Scientist: The target is a DUF397 domain-containing protein from Cupriavidus: MTTLTIVHNGTSLQISGTYCRGYGDSHDEPGQDACFEVERITDSGVDVTHLHDMDEISDLALDAYLADAAFEAGQAADLKRDEVLA

The starting nanobody, numbered sequentially along its chain, is: EVQLVESGGGLVEAGGSLRLSCVASGLPILAYSMAWFRQVPGQEREFVSHITPVRGRPYYADSVKGRFTISRDNAKNAMYLQMNELKPDDTAVYYCAAWRRASSSPGNPAIYSFWGQGTQVTVSS

Structure prediction before any mutation:
Amino acid sequence: MTTLTIVHNGTSLQISGTYCRGYGDSHDEPGQDACFEVERITDSGVDVTHLHDMDEISDLALDAYLADAAFEAGQAADLKRDEVLA
Amino acid sequence: EVQLVESGGGLVEAGGSLRLSCVASGLPILAYSMAWFRQVPGQEREFVSHITPVRGRPYYADSVKGRFTISRDNAKNAMYLQMNELKPDDTAVYYCAAWRRASSSPGNPAIYSFWGQGTQVTVSS
């Protein structure tokens, strides 16, 4: 479980959830884009998950996760390539 | 130390094109929310375009949509704004801006932590 901070509508929200690695198309199956599955949203410690559009928050959280990962890793590697190294 | 340096501004006739550049040092633009703003003296900064960290999804103000294209080159740590079909109303100082986090309000200048010095674009009629 990963916790992130985003700013949404002028409010700082804490987002808890799980990063889902993306992968490319194969001969037999379409690929899957990377995603972030939101489990919980808190505003100053108050659970506000039910007050938000989960798809909208997931998209913002994915951007925040990828930005943080790219910054910390010090690399510009495409997240899809991580699966090749597993 | 973070620096953003804009270039590529100048004088161009209406209907012409310019390409602005923003070269960053001290931050990797791939990991940052990057944007272009513009300002006419006596007015507030106006959002022009934004590109998301990593995935590079572009967003545009309605007034420039279809005419301007934002892009970046991670190897050069640079962001670009291709401006086509320029109009006199596009005359302004253009700024690049950067912020480390993602936001649902990329058009709000208050969210950006780093700003360049600006480059003048003048479109004659």
């Amino acid at each position: 479980m990963t916790t992130l901070t985003i700013v949404h509508n002028g409010t700082s929200l804490q987002i808890s959830g799980t990063y889902c690695r993306g992968y490319g198309d194969s001969h037999d199956e379409p690929g899957q884009d990377a995603c972030f599955e939101v489990e919980r949203i808190t505003d100053s410690g108050v659970d506000v998950t039910h007050l938000h559009d989960m798809d909208e928050i997931s998209d913002l959280a994915l951007d925040a996760y990828l930005a943080d990962a790219a910054f910390e890793a010090g690399q510009a590697a495409d997240l899809k390539r991580d699966e090749v190294l597993a | 130390e973070v620096q953003l340096v804009e270039s590529g501004g100048g004088l161009v006739e209406a209907g012409g094109s310019l390409r602005l550049s923003c070269v960053a040092s001290g931050l990797p633009i791939l990991a940052y929310s990057m944007a272009w703003f513009r300002q006419v003296p006596g007015q507030e900064r106006e959002f022009v375009s934004h590109i998301t960290p990593v995935r590079g999804r572009p967003y545009y103000a309605d007034s420039v949509k279809g005419r301007f294209t934002i892009s970046r080159d991670n190897a050069k740590n640079a962001m670009y704004l291709q401006m086509n079909e320029l109009k006199p109303d596009d005359t302004a100082v253009y700024y690049c801006a950067a912020w480390r986090r993602a936001s649902s309000s990329p058009g709000n200048p208050a969210i950006y932590s780093f700003w360049g010095q600006g480059t003048q674009v003048t479109v004659s009629s």

All structures and effects on binding here are computational predictions, not measurements.

Is replacing the binder's CDR3 residues, alanine 102 to valine and proline 106 to isoleucine, predicted to help, hurt or be neutral?

Colleague: It helps, and this mutant becomes the running best. The starting nanobody cannot be placed reliably on the target. Now Val102 makes a backbone-to-backbone hydrogen bond with target Val7, in a strand, and rests against Asp63 and Ala64, in a target helix. Ile106 makes no lasting contact, but the two replacements arrive together, so neither earns sole credit.

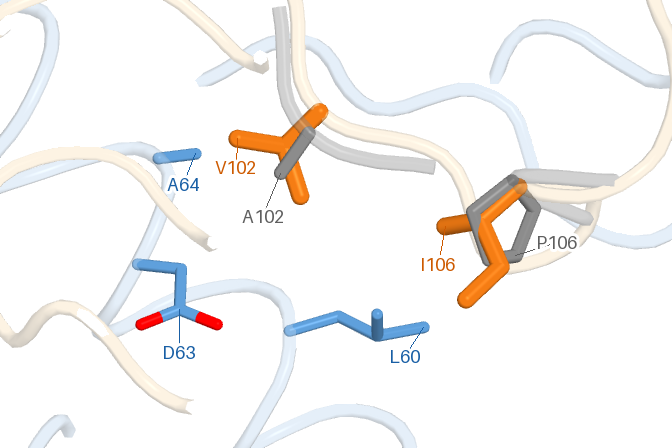
Alanine 102 to valine and proline 106 to isoleucine, with old side chains gray, new ones orange, and target Leu60, Asp63 and Ala64 blue. Each close-up shows one of several predicted models, with close polar atoms joined by dashes; the text goes by what most predictions agree on, which may be fewer bonds.

Scientist: Does serine 105 to aspartate, also in CDR3, raise, lower or preserve predicted binding?

Colleague: It raises it, and is kept. Serine only grazes the target loop at Asn9 and Gly10. Aspartate hydrogen-bonds to the backbone of both and leans on Asn9, probably because a carboxylate is a good acceptor for backbone NH groups.

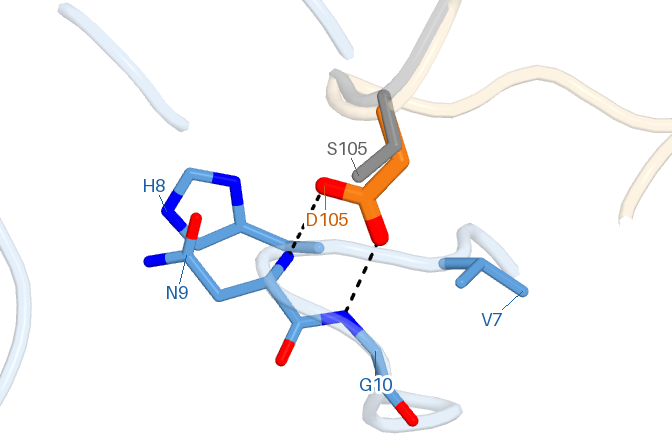
Serine 105 to aspartate, beside target Val7, His8, Asn9 and Gly10.

Scientist: Predicted gain, loss or no change from arginine 57 to glutamate in CDR2?

Colleague: A loss, so arginine stays. Its salt bridge with target Asp59 disappears, and glutamate finds no stable partner. This acidic stretch of helix likely repels another negative charge.

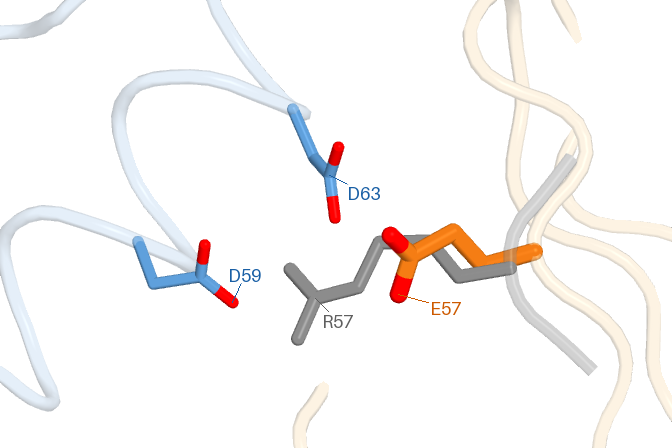
Arginine 57 to glutamate, with target Asp59 and Asp63.

Scientist: Relative to the running best, would arginine 57 to lysine, proline 58 to threonine and arginine 101 to valine be expected to raise or lower binding?

Colleague: Raise it, most likely, and all three carry forward. Lys57 forms salt bridges with target Asp59 and Asp63, where arginine reaches only Asp59. In CDR3, Arg101 merely brushes target Thr5 and Asp68, while valine makes a hydrophobic contact with target Ile6. Binder position 58 has no steady contact either way. Either new interaction could contribute.

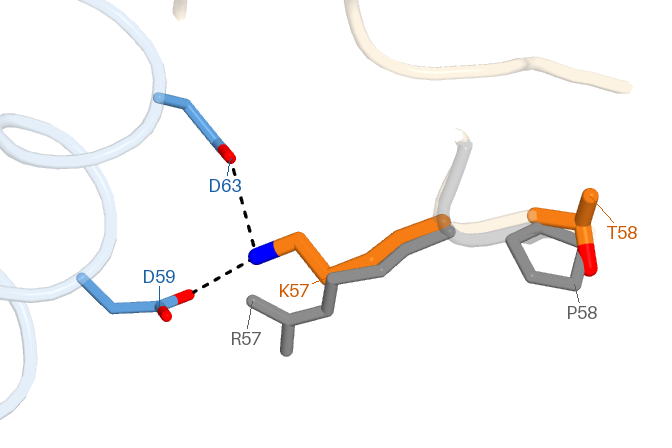
Arginine 57 to lysine and proline 58 to threonine, with target Asp59 and Asp63.

Scientist: How do the predictions rate tyrosine 32 to tryptophan, valine 54 to leucine and tryptophan 99 to leucine, one in each CDR?

Colleague: They hurt badly and are dropped. Tyr32 lies against target Phe71, which tryptophan hardly reaches. Leu54 keeps valine's contact with target Leu66, but Leu99 loses tryptophan's with target Val7. Binder Leu30, Ala31 and Val101 also lose their packing with target Ala70, Phe71 and Ile6, respectively, suggesting a broad shift in fit.

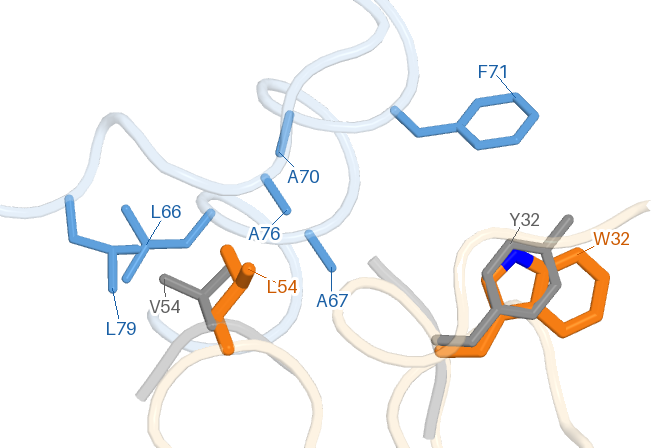
Valine 54 to leucine and tyrosine 32 to tryptophan, with target Leu66, Ala67, Ala70 and Phe71.

Scientist: Do leucine 30 to proline in CDR1 and arginine 55 to leucine in CDR2 raise, lower or preserve modelled binding?

Colleague: They lower it, so the running best stands. Proline gives up leucine's contact with target Ala70. Arg55 bridges to target Asp59 and Asp63, hydrogen-bonds to the Asp59 backbone and lies along Leu62 and Leu66. Leucine, being nonpolar, retains only the Leu66 contact. Binder Lys57 loses its bridge to Asp59 too.

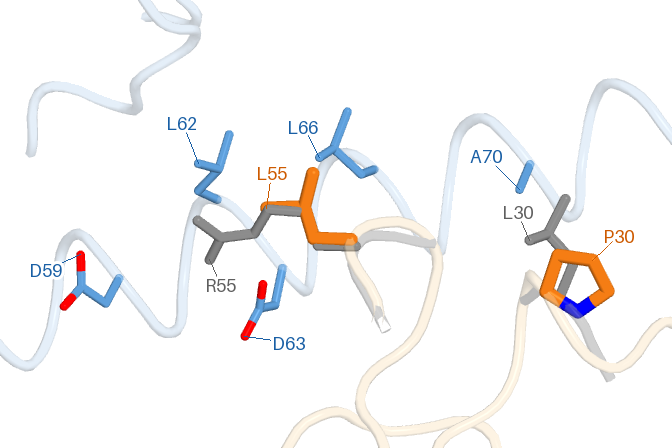
Arginine 55 to leucine and leucine 30 to proline, with target Asp59, Asp63, Leu66 and Ala70.

Scientist: Expected gain, loss or no change from serine 104 to leucine in CDR3?

Colleague: A large loss, so serine stays. It hydrogen-bonds to target His8 and to the backbones of Val7 and Asn9, while nestling against His8 and Leu60. Leucine keeps that packing and adds target Glu56, but makes none of the hydrogen bonds. A small polar residue seems to let the loop sit close to the strand.

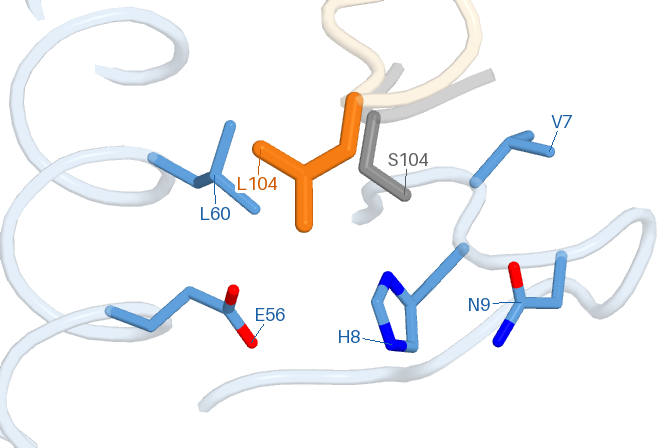
Serine 104 to leucine, among target Val7, His8, Asn9, Glu56 and Leu60.

Scientist: Would isoleucine 111 to threonine, further along CDR3, be expected to raise or lower binding?

Colleague: Neither; it likely leaves binding about the same, and isoleucine stays. Neither residue consistently touches the target, which may explain the tolerance.

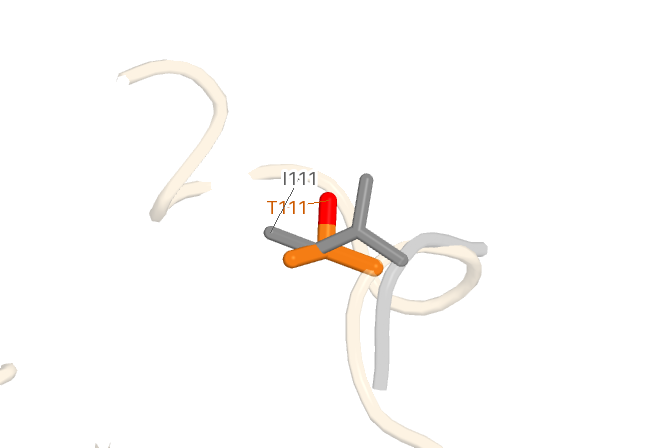
Isoleucine 111 to threonine, with no target residue close enough to draw.

Scientist: Are two reversions, lysine 57 to arginine and aspartate 105 to serine, predicted to help, hurt or be neutral?

Colleague: They hurt, and neither is kept. Arg57 holds target Asp59 but misses Asp63. Ser105 bonds to the backbone of target Gly10 but lacks aspartate's hold on Asn9, consistent with the earlier benefit of aspartate alone.

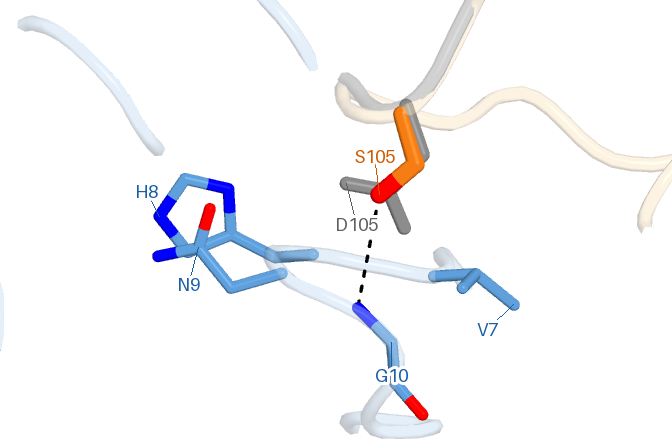
Aspartate 105 to serine, beside target Asn9 and Gly10.

Scientist: Do leucine 30 to phenylalanine and valine 102 to leucine raise, lower or preserve computed binding?

Colleague: They lower it and are set aside. Phe30 still meets target Ala70. Leu102 keeps the backbone bond to target Val7 and the packing with Asp63 and Ala64, but loses Leu60. Binder Trp99 and Asp105 also let go of target Val7 and Asn9, respectively, so the extra bulk may displace CDR3.

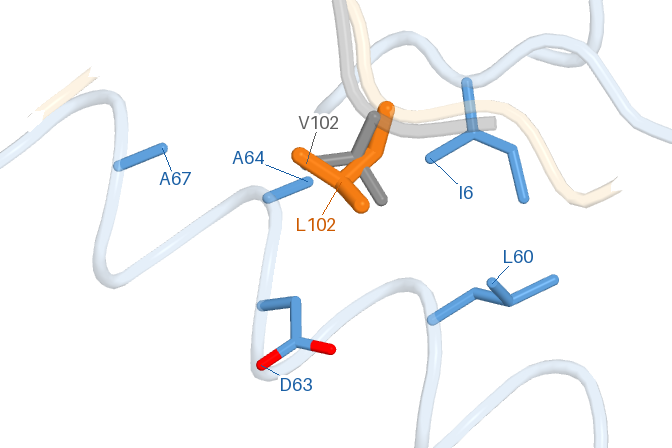
Valine 102 to leucine, near target Leu60, Asp63 and Ala64.

Scientist: Predicted gain, loss or no change from valine 102 to tryptophan with serine 104 to tyrosine?

Colleague: A large loss, and the running best stays. Val102 and Ser104 both pair with the backbone of target Val7 and touch Leu60, whereas this mutant has no reliable placement. Two large aromatics probably cannot fit where strand and helix meet.

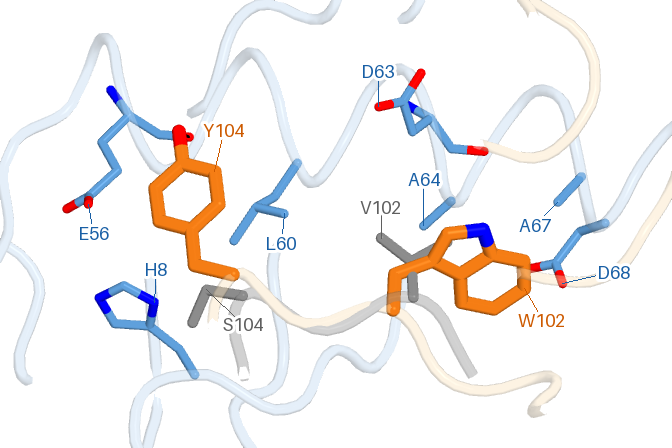
Valine 102 to tryptophan and serine 104 to tyrosine, with target His8, Leu60, Asp63 and Ala64.

Scientist: Would proline 28 to phenylalanine, threonine 52 to tyrosine and aspartate 105 to tyrosine be expected to raise or lower binding?

Colleague: Lower it sharply, most likely, so none is kept. In CDR1, Phe28 loses proline's faint contact with target Phe71. In CDR2, Thr52 skims target Asp63, and tyrosine only skims that and Leu60. Tyr105 still rests on target Asn9 but loses both hydrogen bonds to that loop, plausibly part of the cost.

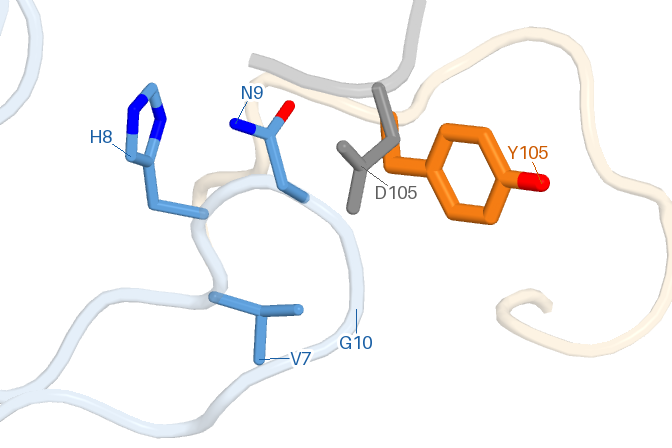
Aspartate 105 to tyrosine, beside target Asn9 and Gly10.

Scientist: How do the predictions rate threonine 52 to isoleucine, proline 53 to isoleucine and arginine 55 to methionine, all in CDR2?

Colleague: They hurt greatly and are discarded. The running best has Thr52 near target Asp63, Pro53 against target Ala67, and Arg55 bridging the target's aspartates. The mutant cannot be positioned with confidence. Lost charge and an altered loop shape are both possible reasons.

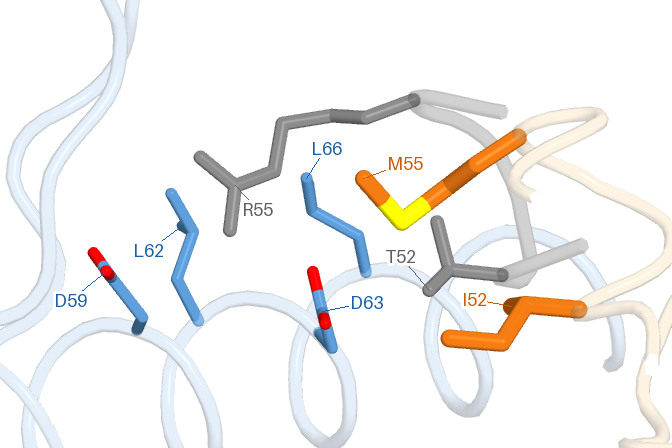
Arginine 55 to methionine and threonine 52 to isoleucine, with target Asp59, Leu62, Asp63 and Leu66.

Scientist: Do alanine 31 to tyrosine in CDR1 and serine 103 to alanine in CDR3 raise, lower or preserve predicted binding?

Colleague: They lower it greatly, so neither carries forward. Tyr31 touches target Ala70 and Phe71 as alanine does, but its neighbours Leu30 and Tyr32 lose their contacts there, perhaps through crowding. Ala103 stays against target Val7 but lacks serine's hydroxyl and its hydrogen bond to that backbone. Binder Asp105 also loses its bond to target Asn9.

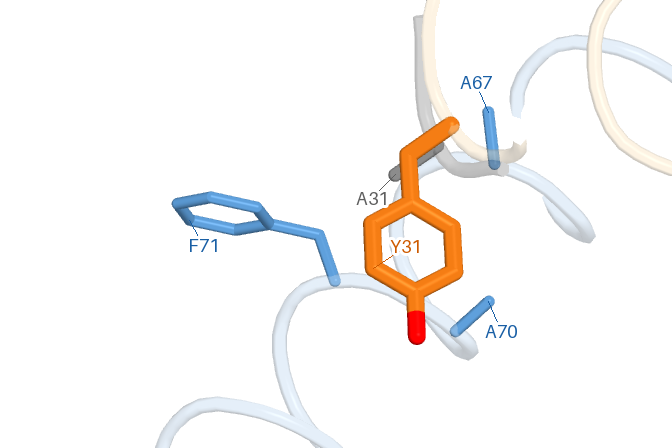
Alanine 31 to tyrosine, with target Ala67, Ala70 and Phe71.

Scientist: Expected gain, loss or no change from alanine 31 to leucine with valine 101 to alanine?

Colleague: A large loss, leaving the running best unchanged. Leu31 keeps target Ala70 and Phe71, but binder Leu30 and Tyr32 again come away, suggesting little room for bulk. The shorter Ala101 no longer reaches target Ile6. A new contact between binder Val54 and target Ala67 does not compensate.

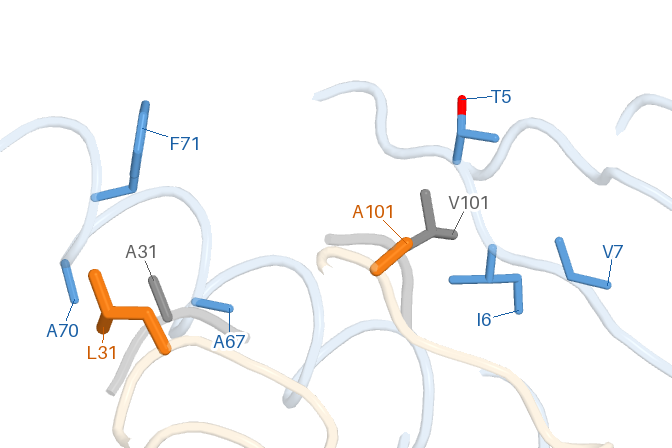
Alanine 31 to leucine and valine 101 to alanine, with target Ile6, Ala70 and Phe71.

Scientist: Would tryptophan 99 to aspartate and glycine 107 to arginine, both in CDR3, be expected to raise or lower binding?

Colleague: Raise it, most likely, and both are kept. The contacts do not explain why. Trp99's packing with target Val7 goes, binder Val102 loses target Leu60, and neither Asp99 nor position 107, before or after, steadily engages the target.

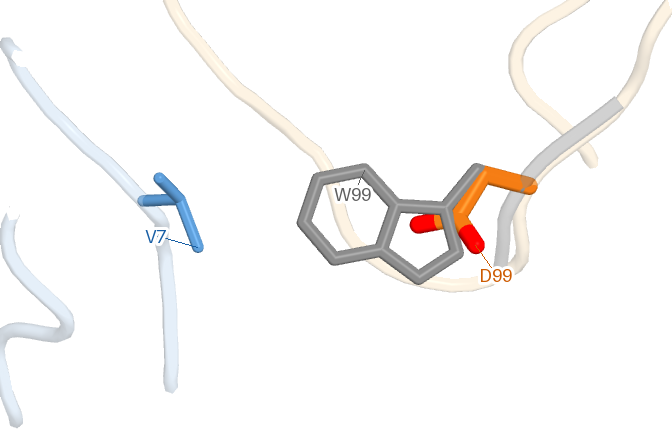
Tryptophan 99 to aspartate, with target Val7.

Scientist: Are arginine 55 to lysine, valine 101 to aspartate and valine 102 to glutamate predicted to help, hurt or be neutral?

Colleague: They hurt severely and are dropped. No dependable binding arrangement emerges. Acids replace the valines lying against target Ile6, Asp63 and Ala64, likely costing packing and adding repulsion. Lysine keeps the charge of Arg55 but may not reproduce its network around target Asp59.

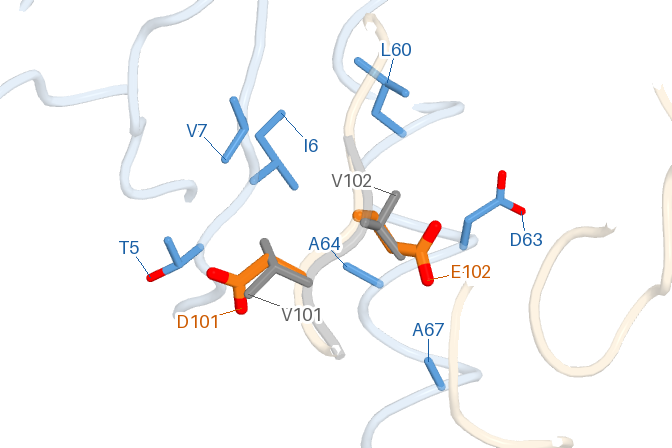
Valine 102 to glutamate and valine 101 to aspartate, with target Ile6, Val7, Asp63 and Ala64.

Scientist: Which design is best overall?

Colleague: The one carrying Lys57, Thr58, Asp99, Val101, Val102, Asp105, Ile106 and Arg107. Its predicted binding is far better than the starting nanobody's, with a confidently modelled interface: EVQLVESGGGLVEAGGSLRLSCVASGLPILAYSMAWFRQVPGQEREFVSHITPVRGKTYYADSVKGRFTISRDNAKNAMYLQMNELKPDDTAVYYCAADRVVSSDIRNPAIYSFWGQGTQVTVSS

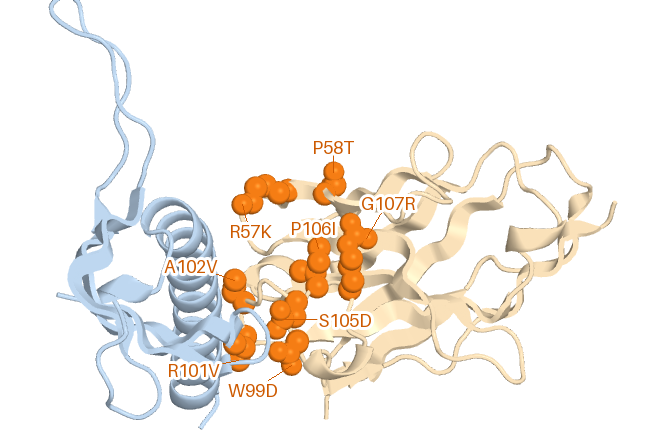
The final complex, with the target pale blue, the binder pale orange and side chains that differ from the start as orange spheres.

Scientist: What does this target want from a binder?

Colleague: The predictions favor a CDR3 of compact residues along the target's strand and loop from Ile6 to Gly10: Val101 and Val102 for packing and backbone pairing, then Ser103, Ser104 and Asp105 for hydrogen bonds.

On the helix, they favor positive charge facing target Asp59 and Asp63, supplied by binder Arg55 and Lys57, while binder Arg100 pairs with target Asp68. The target's hydrophobic Leu66, Ala67, Ala70 and Phe71 are covered by binder Val54, Pro53, Leu30, a small Ala31 and an aromatic Tyr32.

They disfavor an acid at binder position 57 and a bulky hydrophobic residue at 104. Judging only from combined replacements, they also disfavor extra bulk at 31 or 102, acids at 101 and 102, and giving up Arg55.